Client: The target is a bacterial DinB-like domain-containing protein: MRELQQAGDDPWFLLKALSEAAGEVRRAFMGLDREALLRTGEGFDDAWCLLAIAVHLRDIEREMLGQFEAMLAFRDPAIPHVDMDTPPLHEGYLGEDEEEVLAEFHHLRQETSYLLWDISRREWERGGIHPYRGRITVLDLARDLYRHDLEHLWQVRRMADGLAKGRS

The starting binder is: MLEEWRRERDRRLRKRLEAVAEFMRENPPPTDPDDYEARREYAERFLEEYGDDPELDFDPDLDERQAQLDFLPDEVPLEDIEEYLRRN

Folding the sequences together gives this model.
């Protein structure tokens, strides 16, 4: 938690944290075959499988990139609420290729990272209007993204560890 | 229009990354992250070469250039920049 607080206080440190988190997520999926990816989690994870997490991460990244772009392109645009903790509602994700999904996540994170790398200190403070939170900044949204990365990274590691111990 | 903004952002970003990649190839970045003077001199050299280019439009704030360039060697190595440019 101390690292999360420090990352959220400095844009350059937060960018470093985002890049590292995305790499850790990709590493956490390495070596898992499709059968493992489709296995349902337990407890707090029982609405998820690892493939759903990968698809969710890709979809959230695409949504967040669009919100960053809107906040930079427009003055205080409406920022829709994104449900970052709900698994995909439709089983359409079962047809997706995990390697392609993770590659898409990687490429989208590169887009996010270079977008944020290229903006000034003042631009990190540009805002958007959230329906429940009022005005939020580019920095606030980036902090949200980093927290989301860490929450799902821990989830992936927990679920993958459960598979290695023979749970099923 | 958001689409026009994206096209202009992409054009500028690509040119900025190309300049940084070329600079890094010709001028190896400082290797000691604690050598503040070396990192500052590196950012000064970058601004001397690219700071006046209106297409790149780099902010001349030396502290910001130093921080921006420091990020790339540590977290986004030259290989990542070059791969991104080839893809986009």
């Amino acid at each position: 938690m101390r690292e999360l607080q420090q990352a959220g206080d400095d844009p350059w440190f937060l960018l470093k944290a985002l890049s590292e988190a995305a790499g850790e997520v990709r590493r956490a999926f390495m070596g898992l075959d499709r059968e493992a990816l489709l296995r349902t989690g337990e407890g707090f994870d029982d609405a998820w499988c690892l493939l759903a997490i990968a698809v969710h991460l890709r979809d959230i990244e695409r949504e967040m990139l669009g919100q960053f772009e809107a906040m930079l392109a427009f003055r205080d645009p409406a920022i829709p609420h994104v449900d970052m903790d709900t698994p995909p509602l439709h089983e359409g994700y079962l047809g997706e290729d995990e390697e392609e999904v993770l590659a898409e996540f990687h490429h989208l994170r590169q887009e996010t990272s270079y977008l944020l790398w290229d903006i000034s200190r003042r631009e990190w403070e540009r805002g958007g209007i959230h329906p429940y939170r009022g005005r939020i900044t580019v920095l606030d949204l980036a902090r949200d993204l980093y927290r989301h990365d860490l929450e799902h990274l821990w989830q992936v590691r927990r679920m993958a560890d459960g598979l290695a111990k023979g749970r099923s | 229009m958001l689409e026009e903004w994206r096209r202009e952002r992409d054009r500028r970003l690509r040119k900025r990354l190309e300049a940084v990649a070329e600079f890094m190839r010709e001028n190896p970045p400082p290797t000691d992250p604690d050598d503040y003077e070396a990192r500052r001199e590196y950012a000064e050299r970058f601004l001397e070469e690219y700071g006046d280019d209106p297409e790149l439009d780099f902010d001349p704030d030396l502290d910001e250039r130093q921080a921006q360039l420091d990020f790339l060697p540590d977290e986004v190595p030259l290989e990542d920049i070059e791969e991104y440019l080839r893809r986009n």

Consultant: All structures and binding changes here are computed predictions, not measurements.

Client: Would a variant with binder mutations Glu18Arg and Glu75Tyr outcompete the starting design?

Consultant: Plausibly yes, so it becomes the working design. Position 18, in helix 1, makes no stable contact either way. In helix 3, Tyr75 lies against target Lys16 as glutamate did, while binder Asp74 loses its salt bridge to that lysine. The ring may offer a better packing surface, but neither mutation is isolated.

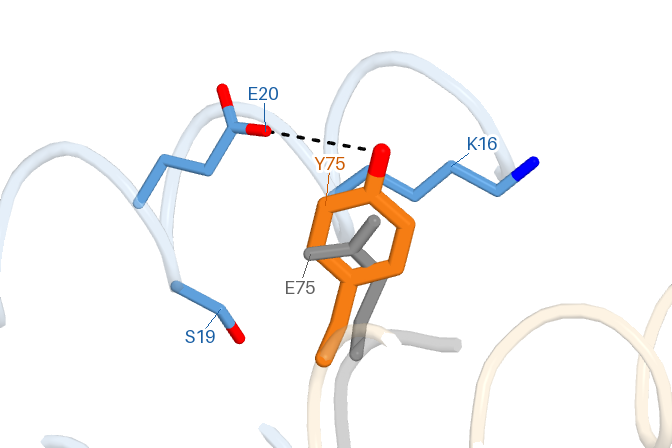
Glu75Tyr beside target Lys16, Ser19 and Glu20, with the old side chain gray, the new orange and target residues blue. The close-ups each come from a single predicted structure, whose polar contacts are dashed; the text follows the consensus of the predictions, so the two can differ.

Client: Can Asp61Glu with Arg87Lys out-bind the working design?

Consultant: No, it is predicted to fall short. Loop position 61 stays off the target. Arg87, also in a loop, rests on target His107 and hydrogen-bonds to Gln110; lysine only grazes His107. Binder Tyr84 also loses its hydrogen bond to target Glu111, and binder Arg65 approaches the like-charged target Arg121.

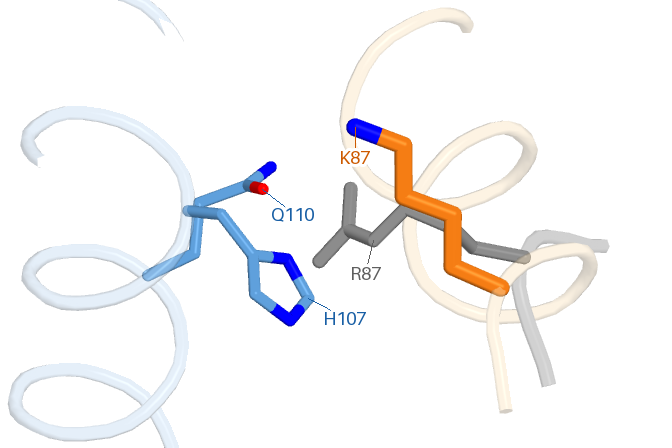
Arg87Lys with target His107 and Gln110.

Client: Any binding benefit from Arg6Asn with Arg12His?

Consultant: None; the pair is a large predicted liability. These helix 1 arginines form salt bridges to target Glu69 and Asp118, respectively. The variant has no reliable placement, perhaps because both replacements are shorter and mostly uncharged.

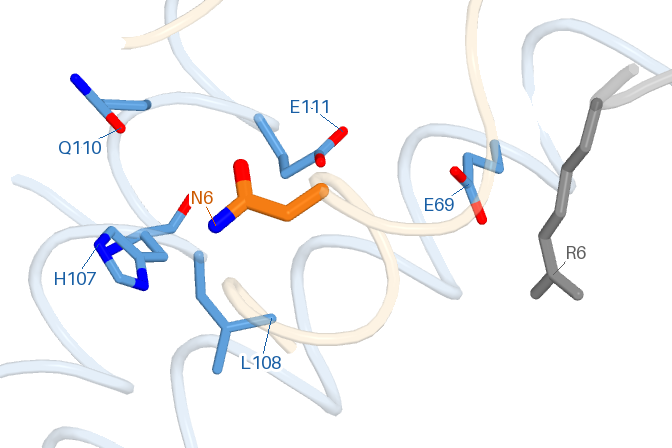
Arg6Asn overlaid near target Glu69.

Client: Would Leu17Phe with Phe71Lys outcompete the working design?

Consultant: No, it would plausibly lose badly. Leu17 in helix 1 sits against target Tyr114 and Trp117, and Phe71 in helix 3 against Leu15, Lys16 and Trp117. The variant docks differently, with Phe17 on target Glu104, His107 and Leu108, and Lys71 disengaged. Added bulk and charge may disrupt the hydrophobic cluster.

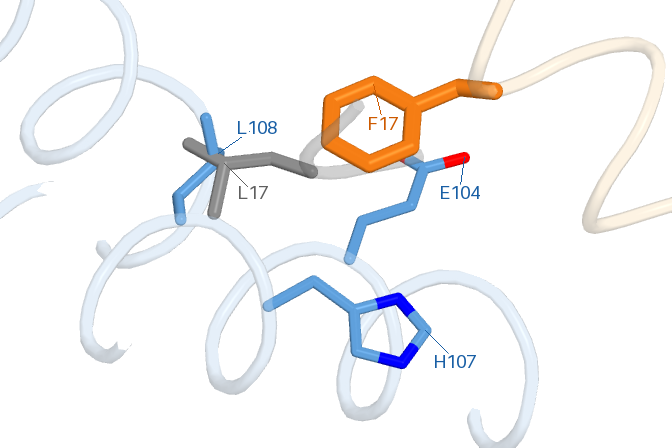
Leu17Phe overlaid with target Glu104, His107 and Leu108.

Client: Can Glu8Arg with Gln68Gly out-bind the working design?

Consultant: No, the prediction is roughly a tie, so we keep the working design. Position 8 in helix 1 stays off the target. Gln68 in helix 3 contacts target Trp12 and hydrogen-bonds with Trp117, while glycine just brushes Trp12. The contacts don't explain why so little changes.

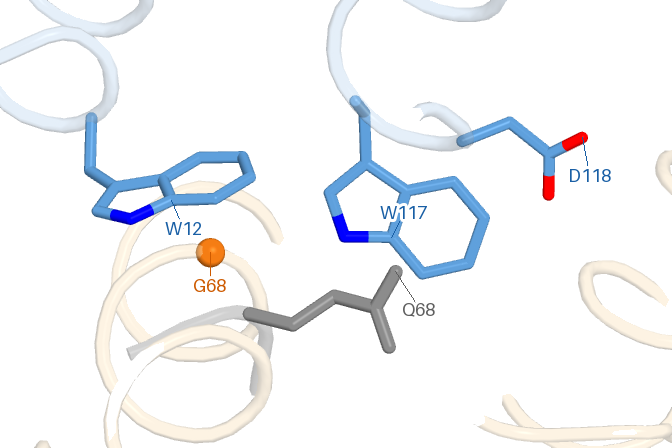
Gln68Gly with target Trp12, Trp117 and Asp118.

Client: Any benefit from Val20Leu with Arg87Tyr?

Consultant: None; binding is predicted to weaken. Position 20 in helix 1 meets target Trp117 with either side chain, but Tyr87 gives up arginine's contacts with target His107 and Gln110. That may be the cost, even though binder Phe71 gains target Trp12 and Phe13.

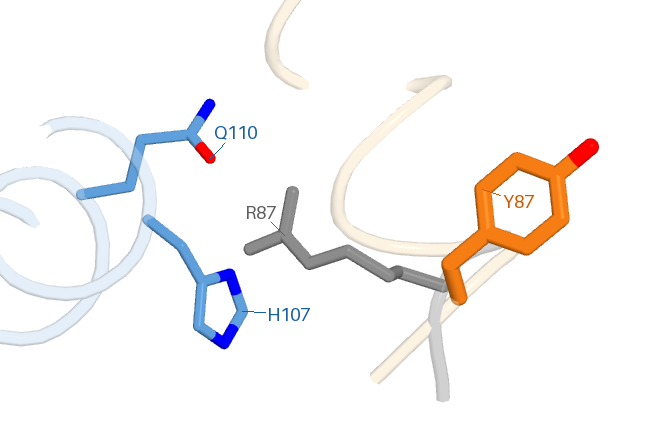
Arg87Tyr with target His107 and Gln110.

Client: Would Arg6Met with Ala67Leu outcompete the working design?

Consultant: Plausibly it would lose by a wide margin. The binder repositions, with Met6 on target Arg147 and Leu150 instead of Glu69. Leu67 in helix 3 loses alanine's contact with target Trp12. Either the missing charge or the extra bulk could be responsible.

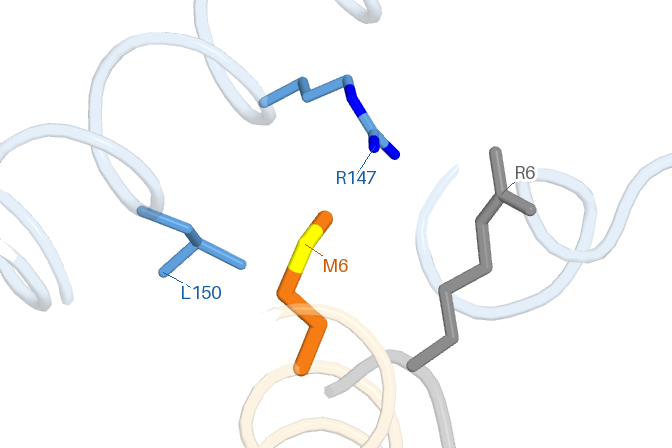
Arg6Met overlaid with target Arg147 and Leu150.

Client: Can Leu13Asp with Leu72Val out-bind the working design?

Consultant: No, it is expected to fall far short, with no dependable docking. Leu13 in helix 1 nestles against target Tyr114, Trp117 and Asp118, and Leu72 in helix 3 against Trp117. Aspartate would put negative charge beside aromatic rings and another acid, while valine has less reach.

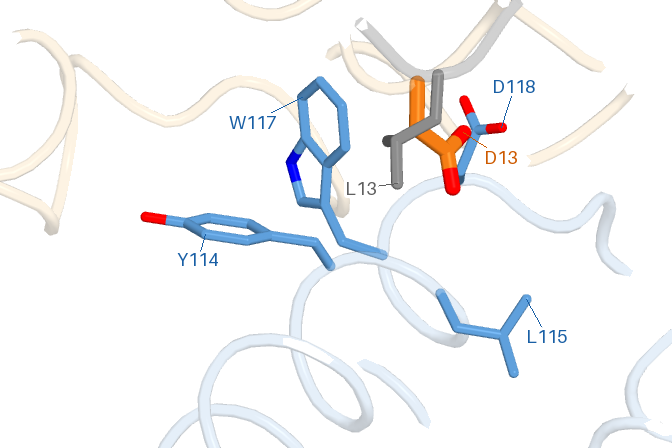
Leu13Asp overlaid with target Tyr114, Trp117 and Asp118.

Client: Any benefit from Leu17Tyr with Leu72Arg?

Consultant: None; the predicted harm is large, and the binding position becomes uncertain. Both leucines cover target Trp117, and larger, more polar side chains probably fit that surface poorly.

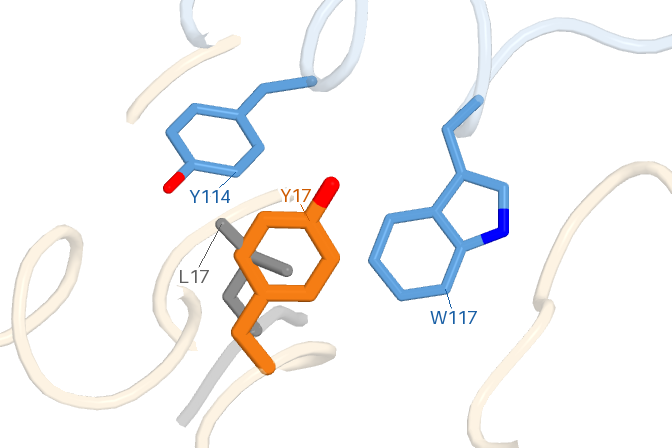
Leu17Tyr with target Tyr114 and Trp117.

Client: Would Arg16Leu with Glu83Lys outcompete the working design?

Consultant: No, it would plausibly lose heavily, and no clear complex emerges. Arg16 in helix 1 holds target Asp118 by a salt bridge and a hydrogen bond to its backbone; leucine's side chain can make neither. Glu83 in helix 4, which hydrogen-bonds to target Gln110, also has its charge reversed.

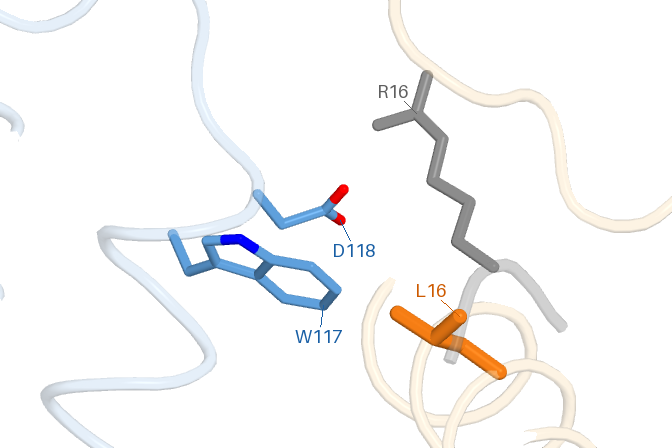
Arg16Leu with target Trp117 and Asp118.

Client: Can Leu17Val with Glu83His out-bind the working design?

Consultant: No, it falls far short in the prediction, without a trustworthy placement. Valine may not reach target Tyr114 and Trp117, and histidine may not preserve the Gln110 bond. Both larger and smaller replacements suggest leucine suits position 17, though each comes with another mutation.

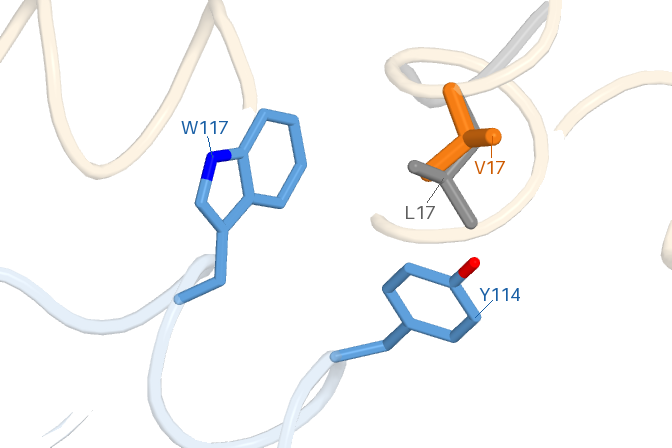
Leu17Val overlaid with target Tyr114 and Trp117.

Client: Any benefit from Leu2Met with Ile81Trp?

Consultant: None; it is a severe predicted liability, with docking unresolved. Leu2 in helix 1 touches target Glu69 and Phe74, while Ile81 in helix 4 skims Tyr114. Tryptophan might crowd the binder's own fold, but the contacts cannot settle that.

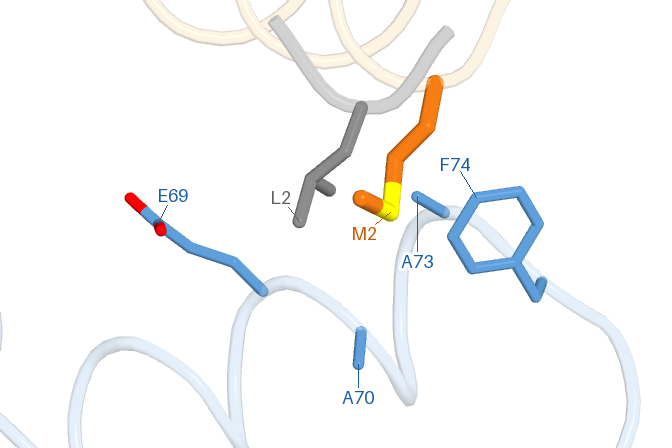
Leu2Met overlaid with target Glu69, Ala73 and Phe74.

Client: Would Arg16Glu with Asp80Val outcompete the working design?

Consultant: Plausibly it would lose badly, and it finds no convincing position. Asp80 in helix 4 only grazes target Gln110 and Tyr114, so the likelier cause is Glu16, which would repel target Asp118 where arginine attracts it.

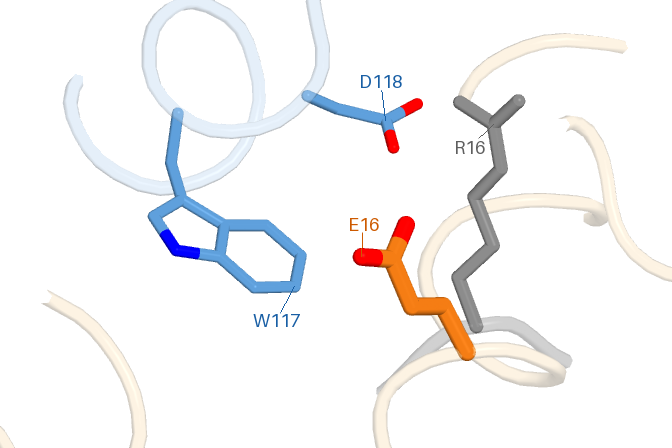
Arg16Glu overlaid with target Trp117 and Asp118.

Client: Can Glu64Val with Glu83Asp out-bind the working design?

Consultant: No, it is predicted to fall short. Val64 in helix 3 still touches target Arg121, but lacks glutamate's salt bridge to it and hydrogen bond to target Trp12. The shorter Asp83 loses target Gln110. Either polar loss could matter.

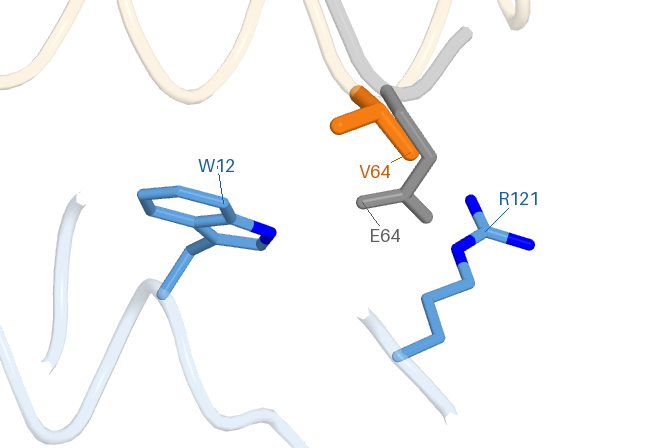
Glu64Val with target Trp12 and Arg121.

Client: Any benefit from Leu13Phe with Phe71Tyr?

Consultant: None; predicted binding is much worse. Phe13 keeps leucine's partners, but Tyr71 trades its packing on target Leu15, Lys16 and Trp117 for Trp12 and a backbone hydrogen bond to Trp117. Binder Arg12 and Glu64 lose their salt bridges, and Arg16 its hydrogen bond to target Asp118's backbone. Extra bulk may push these partners apart.

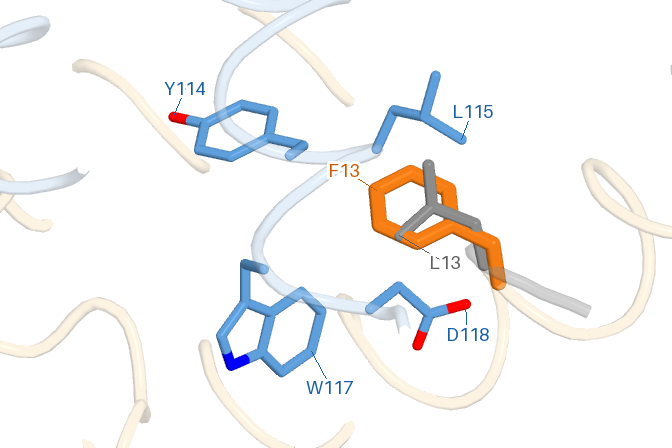
Leu13Phe with target Tyr114, Trp117 and Asp118.

Client: Would Asp80Leu with Arg87Thr outcompete the working design?

Consultant: No, plausibly it would lose. Leu80 remains marginal to the interface, and Thr87 loses target His107 and Gln110, although binder Phe71 picks up target Trp12. All three Arg87 replacements accompany a decline, suggesting its long, hydrogen-bonding side chain helps.

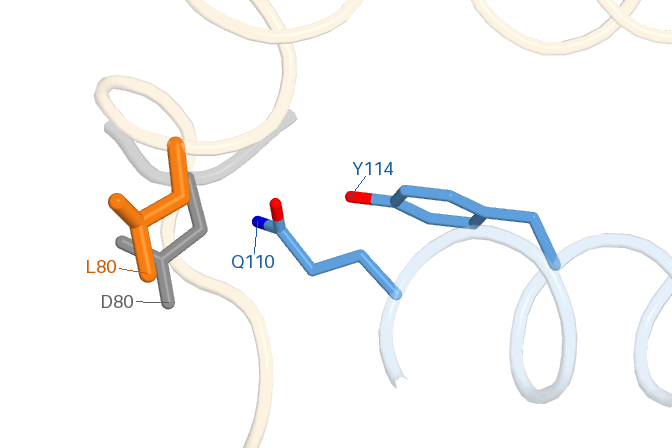
Asp80Leu with target Gln110 and Tyr114.

Client: Can Pro73Ile with Tyr84Phe out-bind the working design?

Consultant: Yes, in the prediction it can, and it becomes the working design. Position 73 stays off the target, though removing proline may steady helix 3. Phe84 in helix 4 keeps target Tyr114 but loses tyrosine's packing and hydrogen bond with Glu111. Binder Arg16 and Arg87 also stop packing against target Asp118 and His107, respectively, so the contacts don't explain the gain.

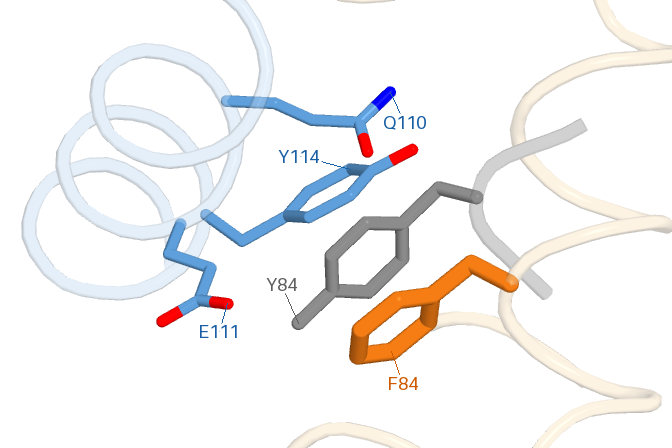
Tyr84Phe with target Gln110, Glu111 and Tyr114.

Client: Any benefit from Gln68Glu with Phe84Leu?

Consultant: No predicted benefit or harm, so the working design stays. Glu68 retains target Trp12 and Trp117, losing only the hydrogen bond to Trp117's backbone. Leu84 still meets target Tyr114, suggesting a ring is optional. Binder Arg12 gains packing on target Asp118, and Asp80 a hydrogen bond to target Gln110.

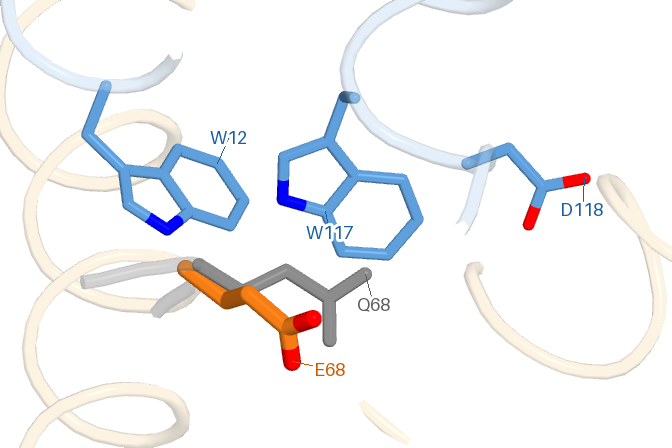
Gln68Glu with target Trp12, Trp117 and Asp118.

Client: Which design is best overall?

Consultant: The one carrying Glu18Arg, Pro73Ile, Glu75Tyr and Tyr84Phe, predicted to bind far better than the start, with a confidently modelled interface: MLEEWRRERDRRLRKRLRAVAEFMRENPPPTDPDDYEARREYAERFLEEYGDDPELDFDPDLDERQAQLDFLIDYVPLEDIEEFLRRN

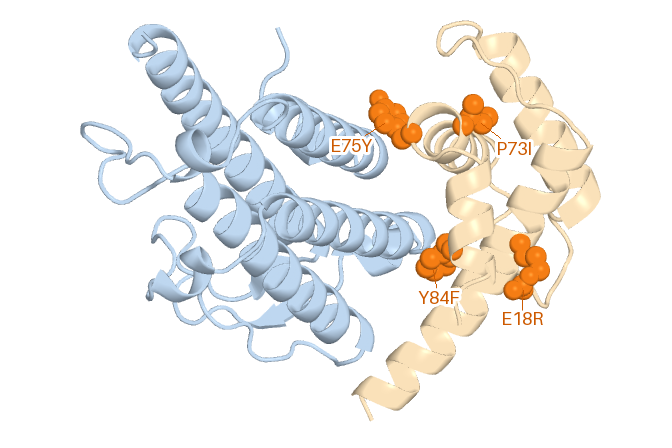
The final complex, with the target pale blue, the binder pale orange and side chains that differ from the start as orange spheres.

Client: What does this target want from a binder?

Consultant: The predictions favor hydrophobic cover for target Tyr114 and Trp117, from binder Leu13, Leu17, Val20, Phe71, Leu72 and Val76, plus phenylalanine or leucine at 84. Binder Leu2 and Trp5 cover a second patch at target Leu72, Ala73 and Phe74.

Around these, they favor complementary charges: binder Arg6 for target Glu69, Arg9 and Arg16 for Asp118, and Glu64 for Arg121. In the final model, binder Tyr75 spans target Lys16, Ser19 and Glu20, hydrogen-bonding to Glu20. Binder position 68 looks tolerant, while Arg87 seems worth keeping.

Since every variant pairs two mutations, individual roles remain inferences. Still, the predictions argue against resizing or charging the central leucines and Phe71, removing salt bridges, or placing an acid opposite target Asp118.